User: An exposed tryptophan sits just ahead of the active-site cysteines of this Dictyosteliales thioredoxin, and a 68-residue minibinder lies against it.

The target is: MTFSEPQNTTEYNQIFASADVAIVYLTATWCGPCRAIAPVFSRLANENPEIAFIKVDVDKCHDLPLASSVTGVPTFVAFRTKVEVDRKTGASPAAIEGLIKLLK

The starting binder is: DLTLEEIFDLAYEYEKDGDEEAEEEAIRALKKKIRGGELDEEDKRKVRLAMYNNPRARKEVIEEIDNQ

Backbone model:
């Protein structure tokens, strides 16, 4: 599974635990730029099946430390072997592509 | 009166298209809510997260919320 949208922290933890390489996308329903970038995130997930693309709503996963740690939405956080290697804030397709390149 | 989601959508019109009047309306509406005591702590959290990338909102709105 290359794209997932956990509905709570428990589901997130289950998905994240099985991912060697991941990009976590922190989003919110009330965030216009998030709505605009979501199709780009999904497309990039289909193009890069080796990376787990995980869409996390900050309200649904409010008790997740990662969700509390962001200063803005959307934020994209890249993980290799459970370790954060970079993060980007803002609705930029180029930023997501840069994180993908970093993880390959 | 505008809801927070409507305000955030106006700010996005500026980010997307350079609509300066939409940005002005969004910032004015946020300031009105701050002056009226209409933002609870969850509302302030949303404002911080939604408007972080707007330099004018950061200076004129978020700093005011953080200093309260």
């Amino acid at each position: 599974m290359t794209f997932s949208e956990p509905q709570n922290t428990t589901e997130y933890n289950q998905i994240f635990a099985s991912a060697d390489v991941a990009i976590v996308y922190l989003t919110a329903t009330w965030c216009g730029p998030c709505r605009a970038i979501a199709p780009v995130f999904s497309r990039l997930a289909n193009e890069n099946p080796e990376i787990a693309f995980i869409k996390v709503d900050v309200d649904k996963c409010h008790d997740l430390p990662l969700a509390s740690s962001v200063t803005g939405v959307p934020t994209f956080v890249a993980f290799r072997t459970k370790v954060e290697v970079d993060r980007k804030t803002g609705a930029s397709p180029a930023a997501i592509e840069g994180l993908i390149k970093l993880l390959k | 009166d505008l809801t927070l989601e409507e305000i955030f959508d106006l700010a996005y019109e500026y980010e997307k298209d350079g609509d300066e009047e939409a940005e002005e309306e969004a910032i004015r509406a946020l300031k009105k809510k701050i002056r009226g005591g209409e933002l609870d702590e969850e509302d302030k959290r949303k404002v911080r997260l939604a408007m972080y990338n707007n330099p004018r909102a950061r200076k004129e709105v978020i700093e005011e919320i953080d200093n309260q």

How do they meet?

Advisor: That tryptophan is the target's Trp30, on a loop. Binder Glu5 and Phe8 pack against it from helix 1, as do Lys46, Leu49 and Ala50 from helix 3. All structures and binding changes here are computed predictions, not observations. Each trial is compared with the reference, the best design so far.

User: The first trial changes binder Glu5 to Lys, Tyr12 to Asp, Glu15 to Pro and Lys46 to Ile. Is that worth keeping?

Advisor: No, predicted binding declines sharply, and no reliable placement emerges. Glu5 can no longer pair with target Arg35, Tyr12's ring leaves target Gly32, Pro33 and Ala36, and proline may distort helix 1. No single change can be blamed.

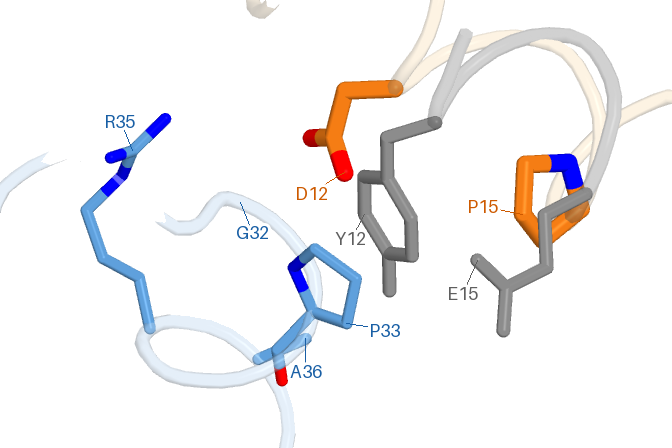
Tyr12 to Asp and Glu15 to Pro, overlaid on the earlier pose near Gly32, Pro33, Arg35 and Ala36, with old side chains gray, new ones orange and target residues blue. Each close-up shows one of several predicted models, with close polar atoms joined by dashes; a bond that most other predictions lack is treated as absent in the text.

User: I only have budget for improvements. Does Glu5 to Asp alone qualify?

Advisor: It doesn't; predicted binding goes down. Glutamate packs on target Trp30 and forms a salt bridge with Arg35, while aspartate only grazes Trp30. The charge is the same, so the shorter reach is the likely problem.

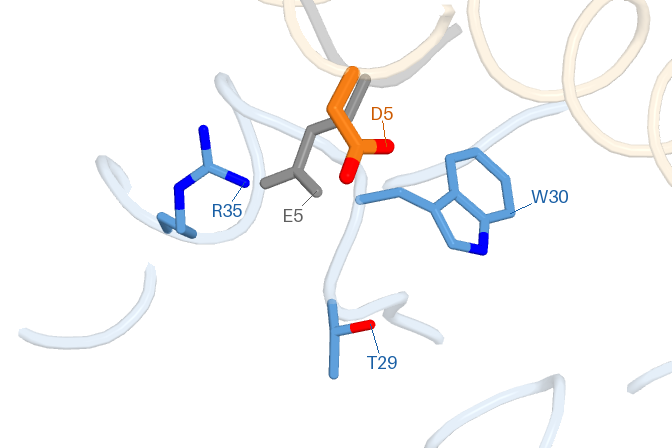
Glu5 to Asp beside target Trp30 and Arg35.

User: How would Tyr12 to Thr, Glu42 to Asn, Lys46 to Trp and Tyr52 to Ser together change engagement?

Advisor: They greatly weaken predicted engagement, leaving the pose uncertain. Asn42 removes a negative charge near target Asp59, but the set also discards two packing rings, including Tyr52's against target Thr71, and puts a bulky one beside Trp30. Their effects can't be separated.

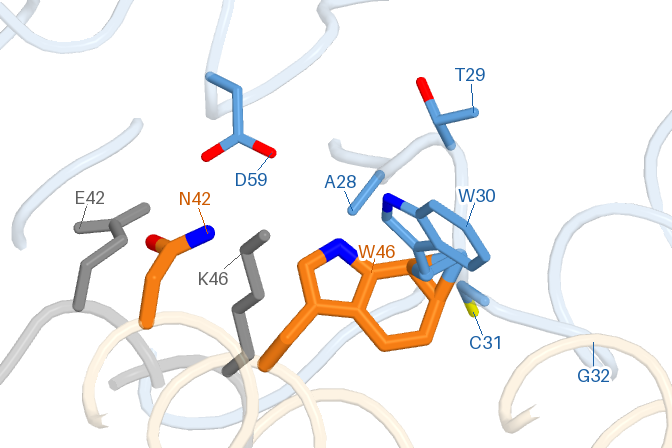
Lys46 to Trp and Glu42 to Asn near target Trp30 and Asp59.

User: Suppose Phe8 to Tyr were present. Would this be a poorer binder?

Advisor: Yes, a far poorer one in the prediction, with no trustworthy pose. Phe8 packs on target Trp30, and tyrosine adds only a hydroxyl. That suggests a snug spot with little tolerance for a polar group.

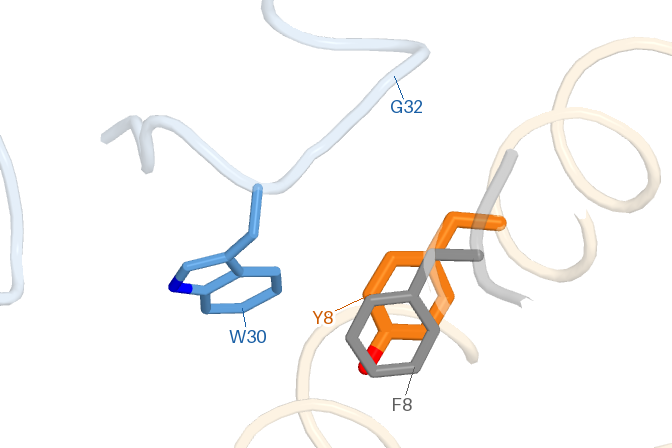
Phe8 to Tyr beside target Trp30 and Gly32.

User: Is Tyr12 to His with Tyr52 to Lys an improvement or a regression?

Advisor: A large predicted regression, again without a dependable pose. Histidine offers a smaller ring to target Gly32, Pro33 and Ala36, and lysine offers none to Thr71. Either loss could be responsible.

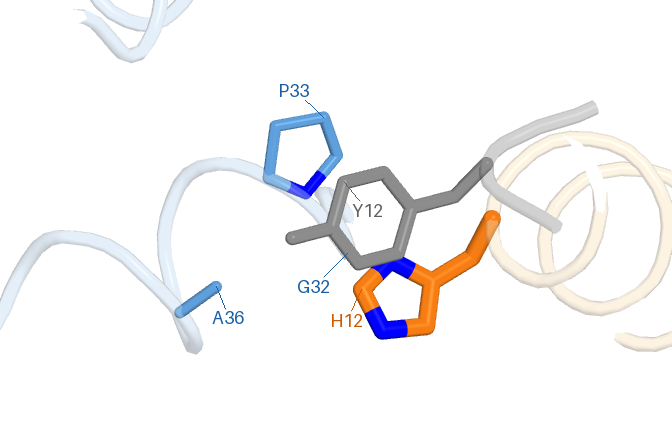
Tyr12 to His, overlaid on the earlier pose beside target Gly32, Pro33 and Ala36.

User: If Lys46 to Arg were adopted, would it be worth keeping?

Advisor: Yes, predicted binding improves, and this becomes the reference. Arginine still packs on target Trp30 and adds a salt bridge with Asp59, although binder Tyr12 loses touch with Ala36. Its long side chain and flat, charged tip seem suited to serving a ring and an acid at once.

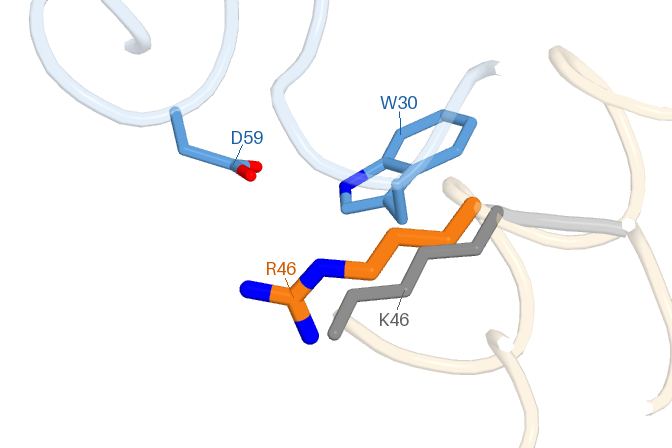
Lys46 to Arg with target Trp30 and Asp59.

User: Does Leu49 to Ser earn a place in my budget?

Advisor: It doesn't; predicted binding drops steeply, and the binder finds no convincing placement. Leu49 packs among target Trp30, Val70, Thr71 and Gly72, and its backbone hydrogen-bonds to that of Val73. Small, polar serine probably leaves that space unfilled, with little to hold the backbones together.

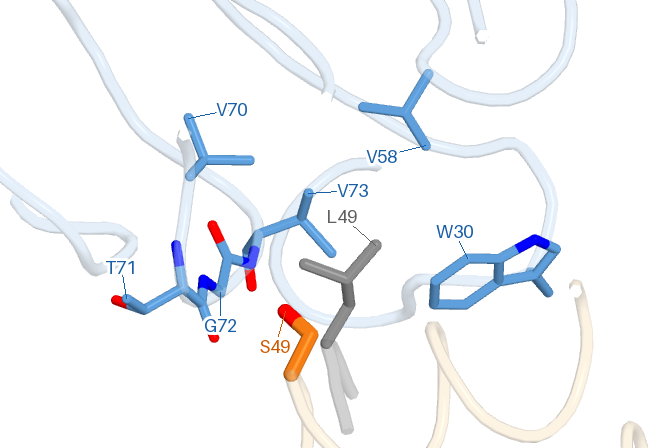
Leu49 to Ser, overlaid on the earlier pose near target Trp30 and Val70 through Val73.

User: What would Tyr52 to Thr do to engagement?

Advisor: It weakens modelled engagement greatly. In the current reference, Tyr52 extends from a binder loop to pack on target Gly72 and Thr89. Threonine merely brushes Thr71 and Gly72, apparently too short to cover that surface.

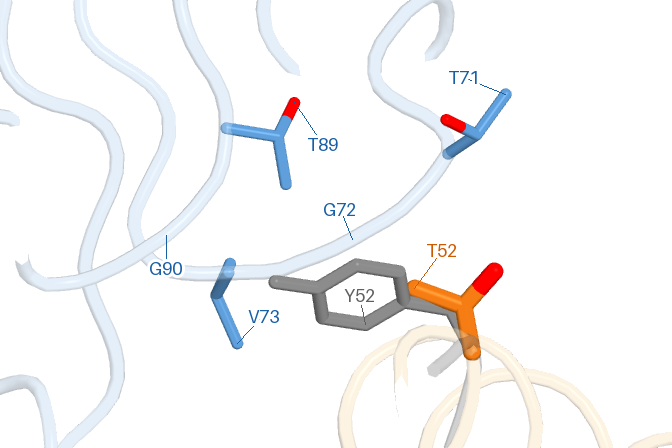
Tyr52 to Thr near target Thr71, Gly72 and Thr89.

User: Suppose Asp9 to Glu, Tyr12 to Trp, Glu25 to Lys and Arg48 to Lys were present. Would binding be poorer?

Advisor: No, it is predicted to be better, and all four enter the reference. Trp12 covers target Gly32 and Pro33 and regains Ala36, while Glu9 keeps the salt bridge to Arg35. Lys25 stays off the interface, and Lys48, like the arginine before it, hardly meets Thr71. Meanwhile, binder Glu5 slips off Trp30, and binder Arg45 loses its bonds to Asp59 and the Val58 backbone. The larger ring is a plausible contributor, but this trial doesn't isolate it.

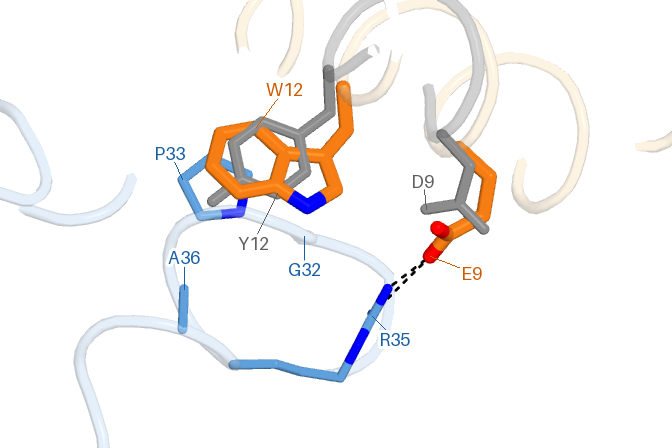
Tyr12 to Trp and Asp9 to Glu beside target Gly32, Pro33, Arg35 and Ala36.

User: Is Lys16 to Arg with Glu42 to Arg a step forward or back?

Advisor: A predicted step forward, and both join the reference. Neither position had a steady target contact, and now Arg42 just skims Asp59. Nearby, binder Arg45 gains packing on target Ser68 and hydrogen bonds to the backbones of Ser68 and Val70. The benefit may come indirectly through Arg45, or from positive charge near Asp59, but neither change can claim it alone.

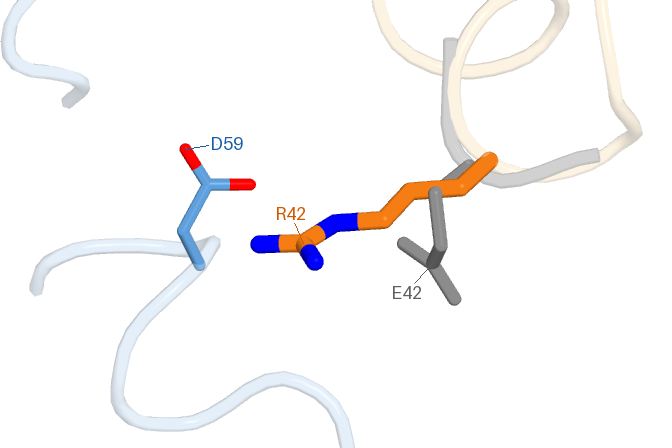
Glu42 to Arg near target Asp59.

User: Would Ile34 to Leu, in binder helix 2, be worth adopting?

Advisor: Yes, computed binding improves, making this the new reference. Neither residue makes steady contact with the target, so the interface doesn't explain it. Leucine generally suits helices better and might steady the fold.

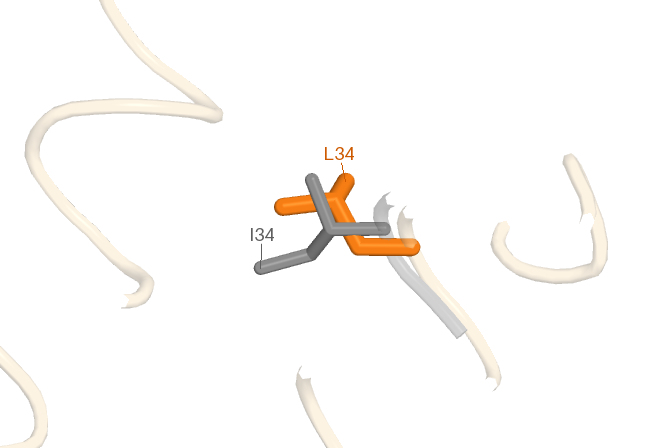
Ile34 to Leu, with no target residue close enough to draw.

User: Does Tyr52 to Gly qualify for the budget?

Advisor: It doesn't; predicted binding goes down. The packing on target Gly72 and Thr89 disappears with the ring. Glycine costs less than threonine did, though against a different reference, so side-chain size may not be the whole story.

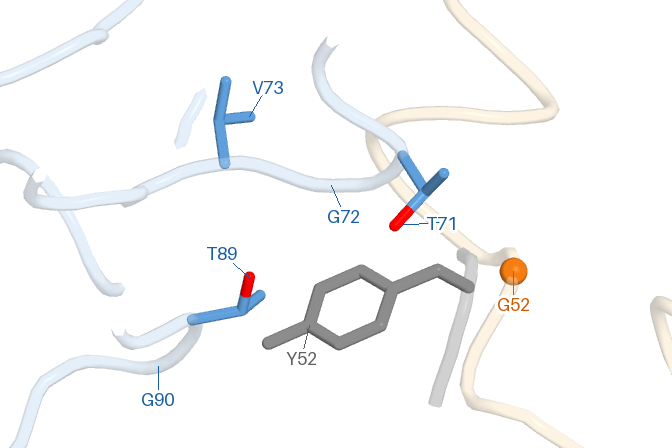
Tyr52 to Gly near target Gly72 and Thr89.

User: How would Asp1 to Ser, Glu9 to Asp, Arg46 to Lys and Tyr52 to Ser affect engagement?

Advisor: They weaken it markedly in the prediction. Ser1 stays off the target and Asp9 still pairs with Arg35, but Lys46 keeps Trp30 without bridging to Asp59. Ser52 trades the ring's packing for a hydrogen bond to the Thr71 backbone. Binder Arg45 loses its backbone hydrogen bonds, while Glu5 returns to Trp30. The losses at 46 and 52 fit earlier trials, though their shares are unknown.

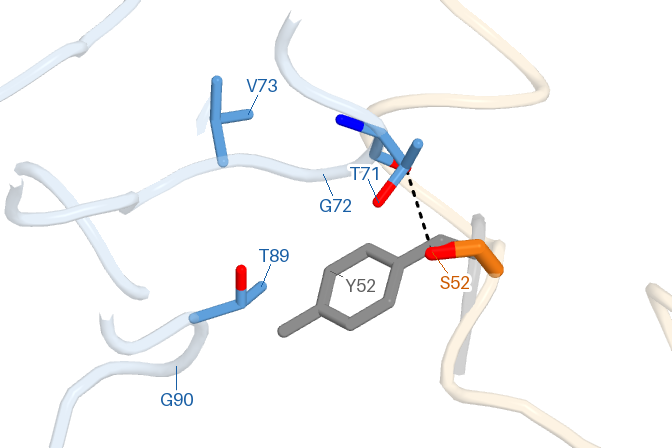
Tyr52 to Ser near target Thr71, Gly72 and Thr89.

User: With Tyr52 to His alone, would the binder be poorer?

Advisor: Yes, it is expected to bind less well. Histidine still packs on target Gly72 and Thr89, so the contacts give no clear reason. Its smaller, more polar ring may cover them less effectively.

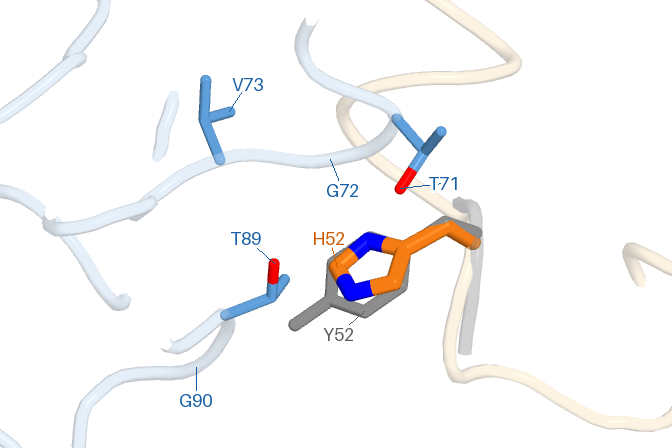
Tyr52 to His against target Gly72 and Thr89.

User: Is Arg46 to Phe an improvement or a regression?

Advisor: A large predicted regression. Phenylalanine packs on target Trp30 and Asp59 but cannot pair with the acid. Binder Arg42 takes over that salt bridge, while Arg45 loses its hydrogen bonds to Ser68 and Val70. With lysine also falling short, this position seems to want packing and a well-placed charge together.

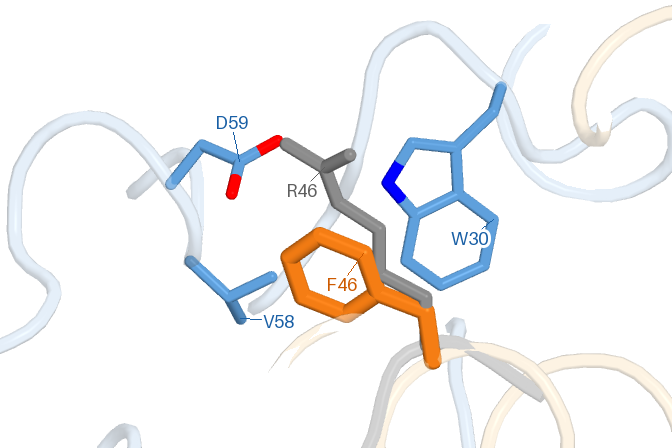
Arg46 to Phe beside target Trp30 and Asp59.

User: Would Asp1 to Ser with Ala29 to Leu be worth keeping?

Advisor: No, predicted binding declines. Neither the binder's first residue nor position 29, in helix 2, holds a target contact before or after. Binder Glu5 even regains packing on Trp30, so the contacts leave the decline unexplained.

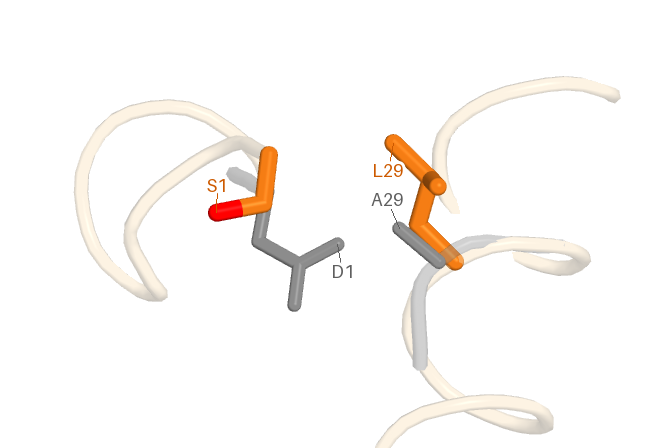
Asp1 to Ser and Ala29 to Leu, with no target residue near enough to show.

User: Does Glu13 to Arg with Ala29 to Leu make the budget?

Advisor: It doesn't; computed binding falls a long way. Again, neither position steadily touches the target, and Glu5 returns to Trp30. Both variants with Leu29 fare worse, so it may crowd the binder's fold, but it is never tested alone.

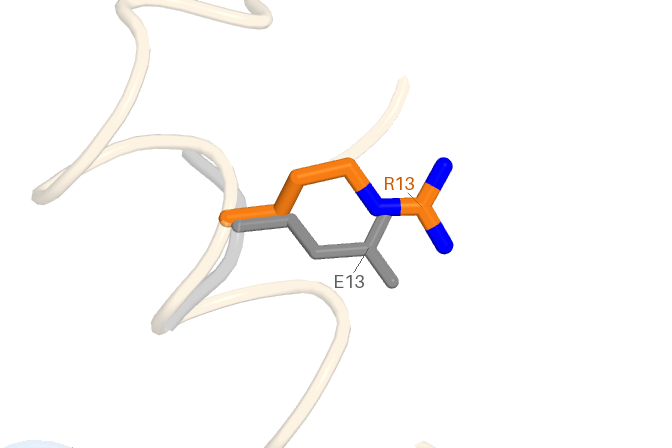
Glu13 to Arg, with no target residue within drawing range.

User: How would Phe8 to Asn change engagement?

Advisor: It severely weakens predicted engagement, and no settled pose remains. Asparagine replaces the ring against target Trp30 with a small amide. Taken with the tyrosine trial, this suggests the spot needs a wholly nonpolar side chain that fits closely.

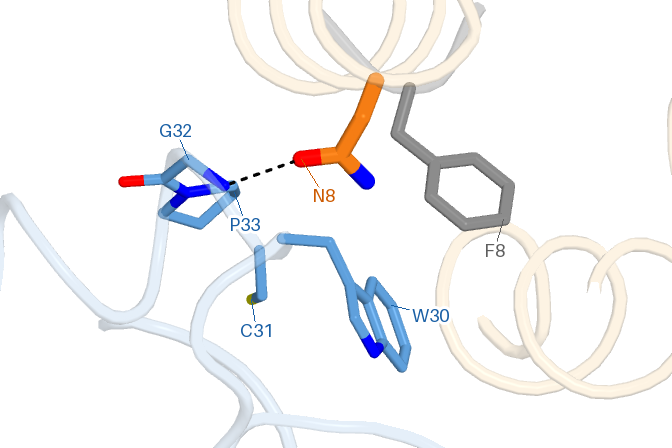
Phe8 to Asn near target Trp30, Gly32 and Pro33.

User: Which design comes out best overall?

Advisor: The reference reached with Ile34 to Leu, which also carries Glu9, Trp12, Arg16, Lys25, Arg42, Arg46 and Lys48. It is predicted to bind far better than the start, with a confidently modelled interface.

Its sequence is: DLTLEEIFELAWEYERDGDEEAEEKAIRALKKKLRGGELDERDKRRVKLAMYNNPRARKEVIEEIDNQ

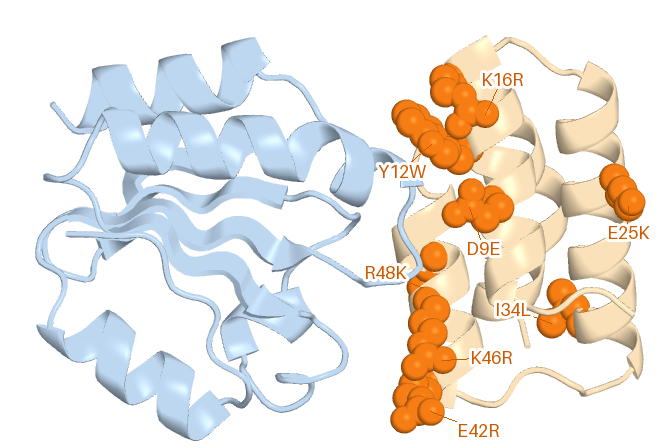
The final complex, with the target pale blue, the binder pale orange and side chains that differ from the start as orange spheres.

User: So what does this target want from a binder?

Advisor: The predictions favor surrounding target Trp30 with binder Phe8, Arg46, Leu49 and Ala50. Position 8 does best with phenylalanine's nonpolar ring. Position 46 favors arginine, which also pairs with target Asp59. Leucine at 49 fills the space beside target Val70 to Gly72 while its backbone bonds to Val73.

Around that core, they favor tyrosine at 52 over target Gly72 and Thr89. The best design also has a large aromatic at 12 over Gly32, Pro33 and Ala36, an acid at 9 facing Arg35, and Arg45 bonding to the backbones of Ala67, Ser68 and Val70, though those positions are never changed alone.

They disfavor polar groups at 8, a small polar residue at 49, smaller side chains at 52, lysine or phenylalanine at 46, a shortened acid at 5 and, less certainly, extra bulk at 29.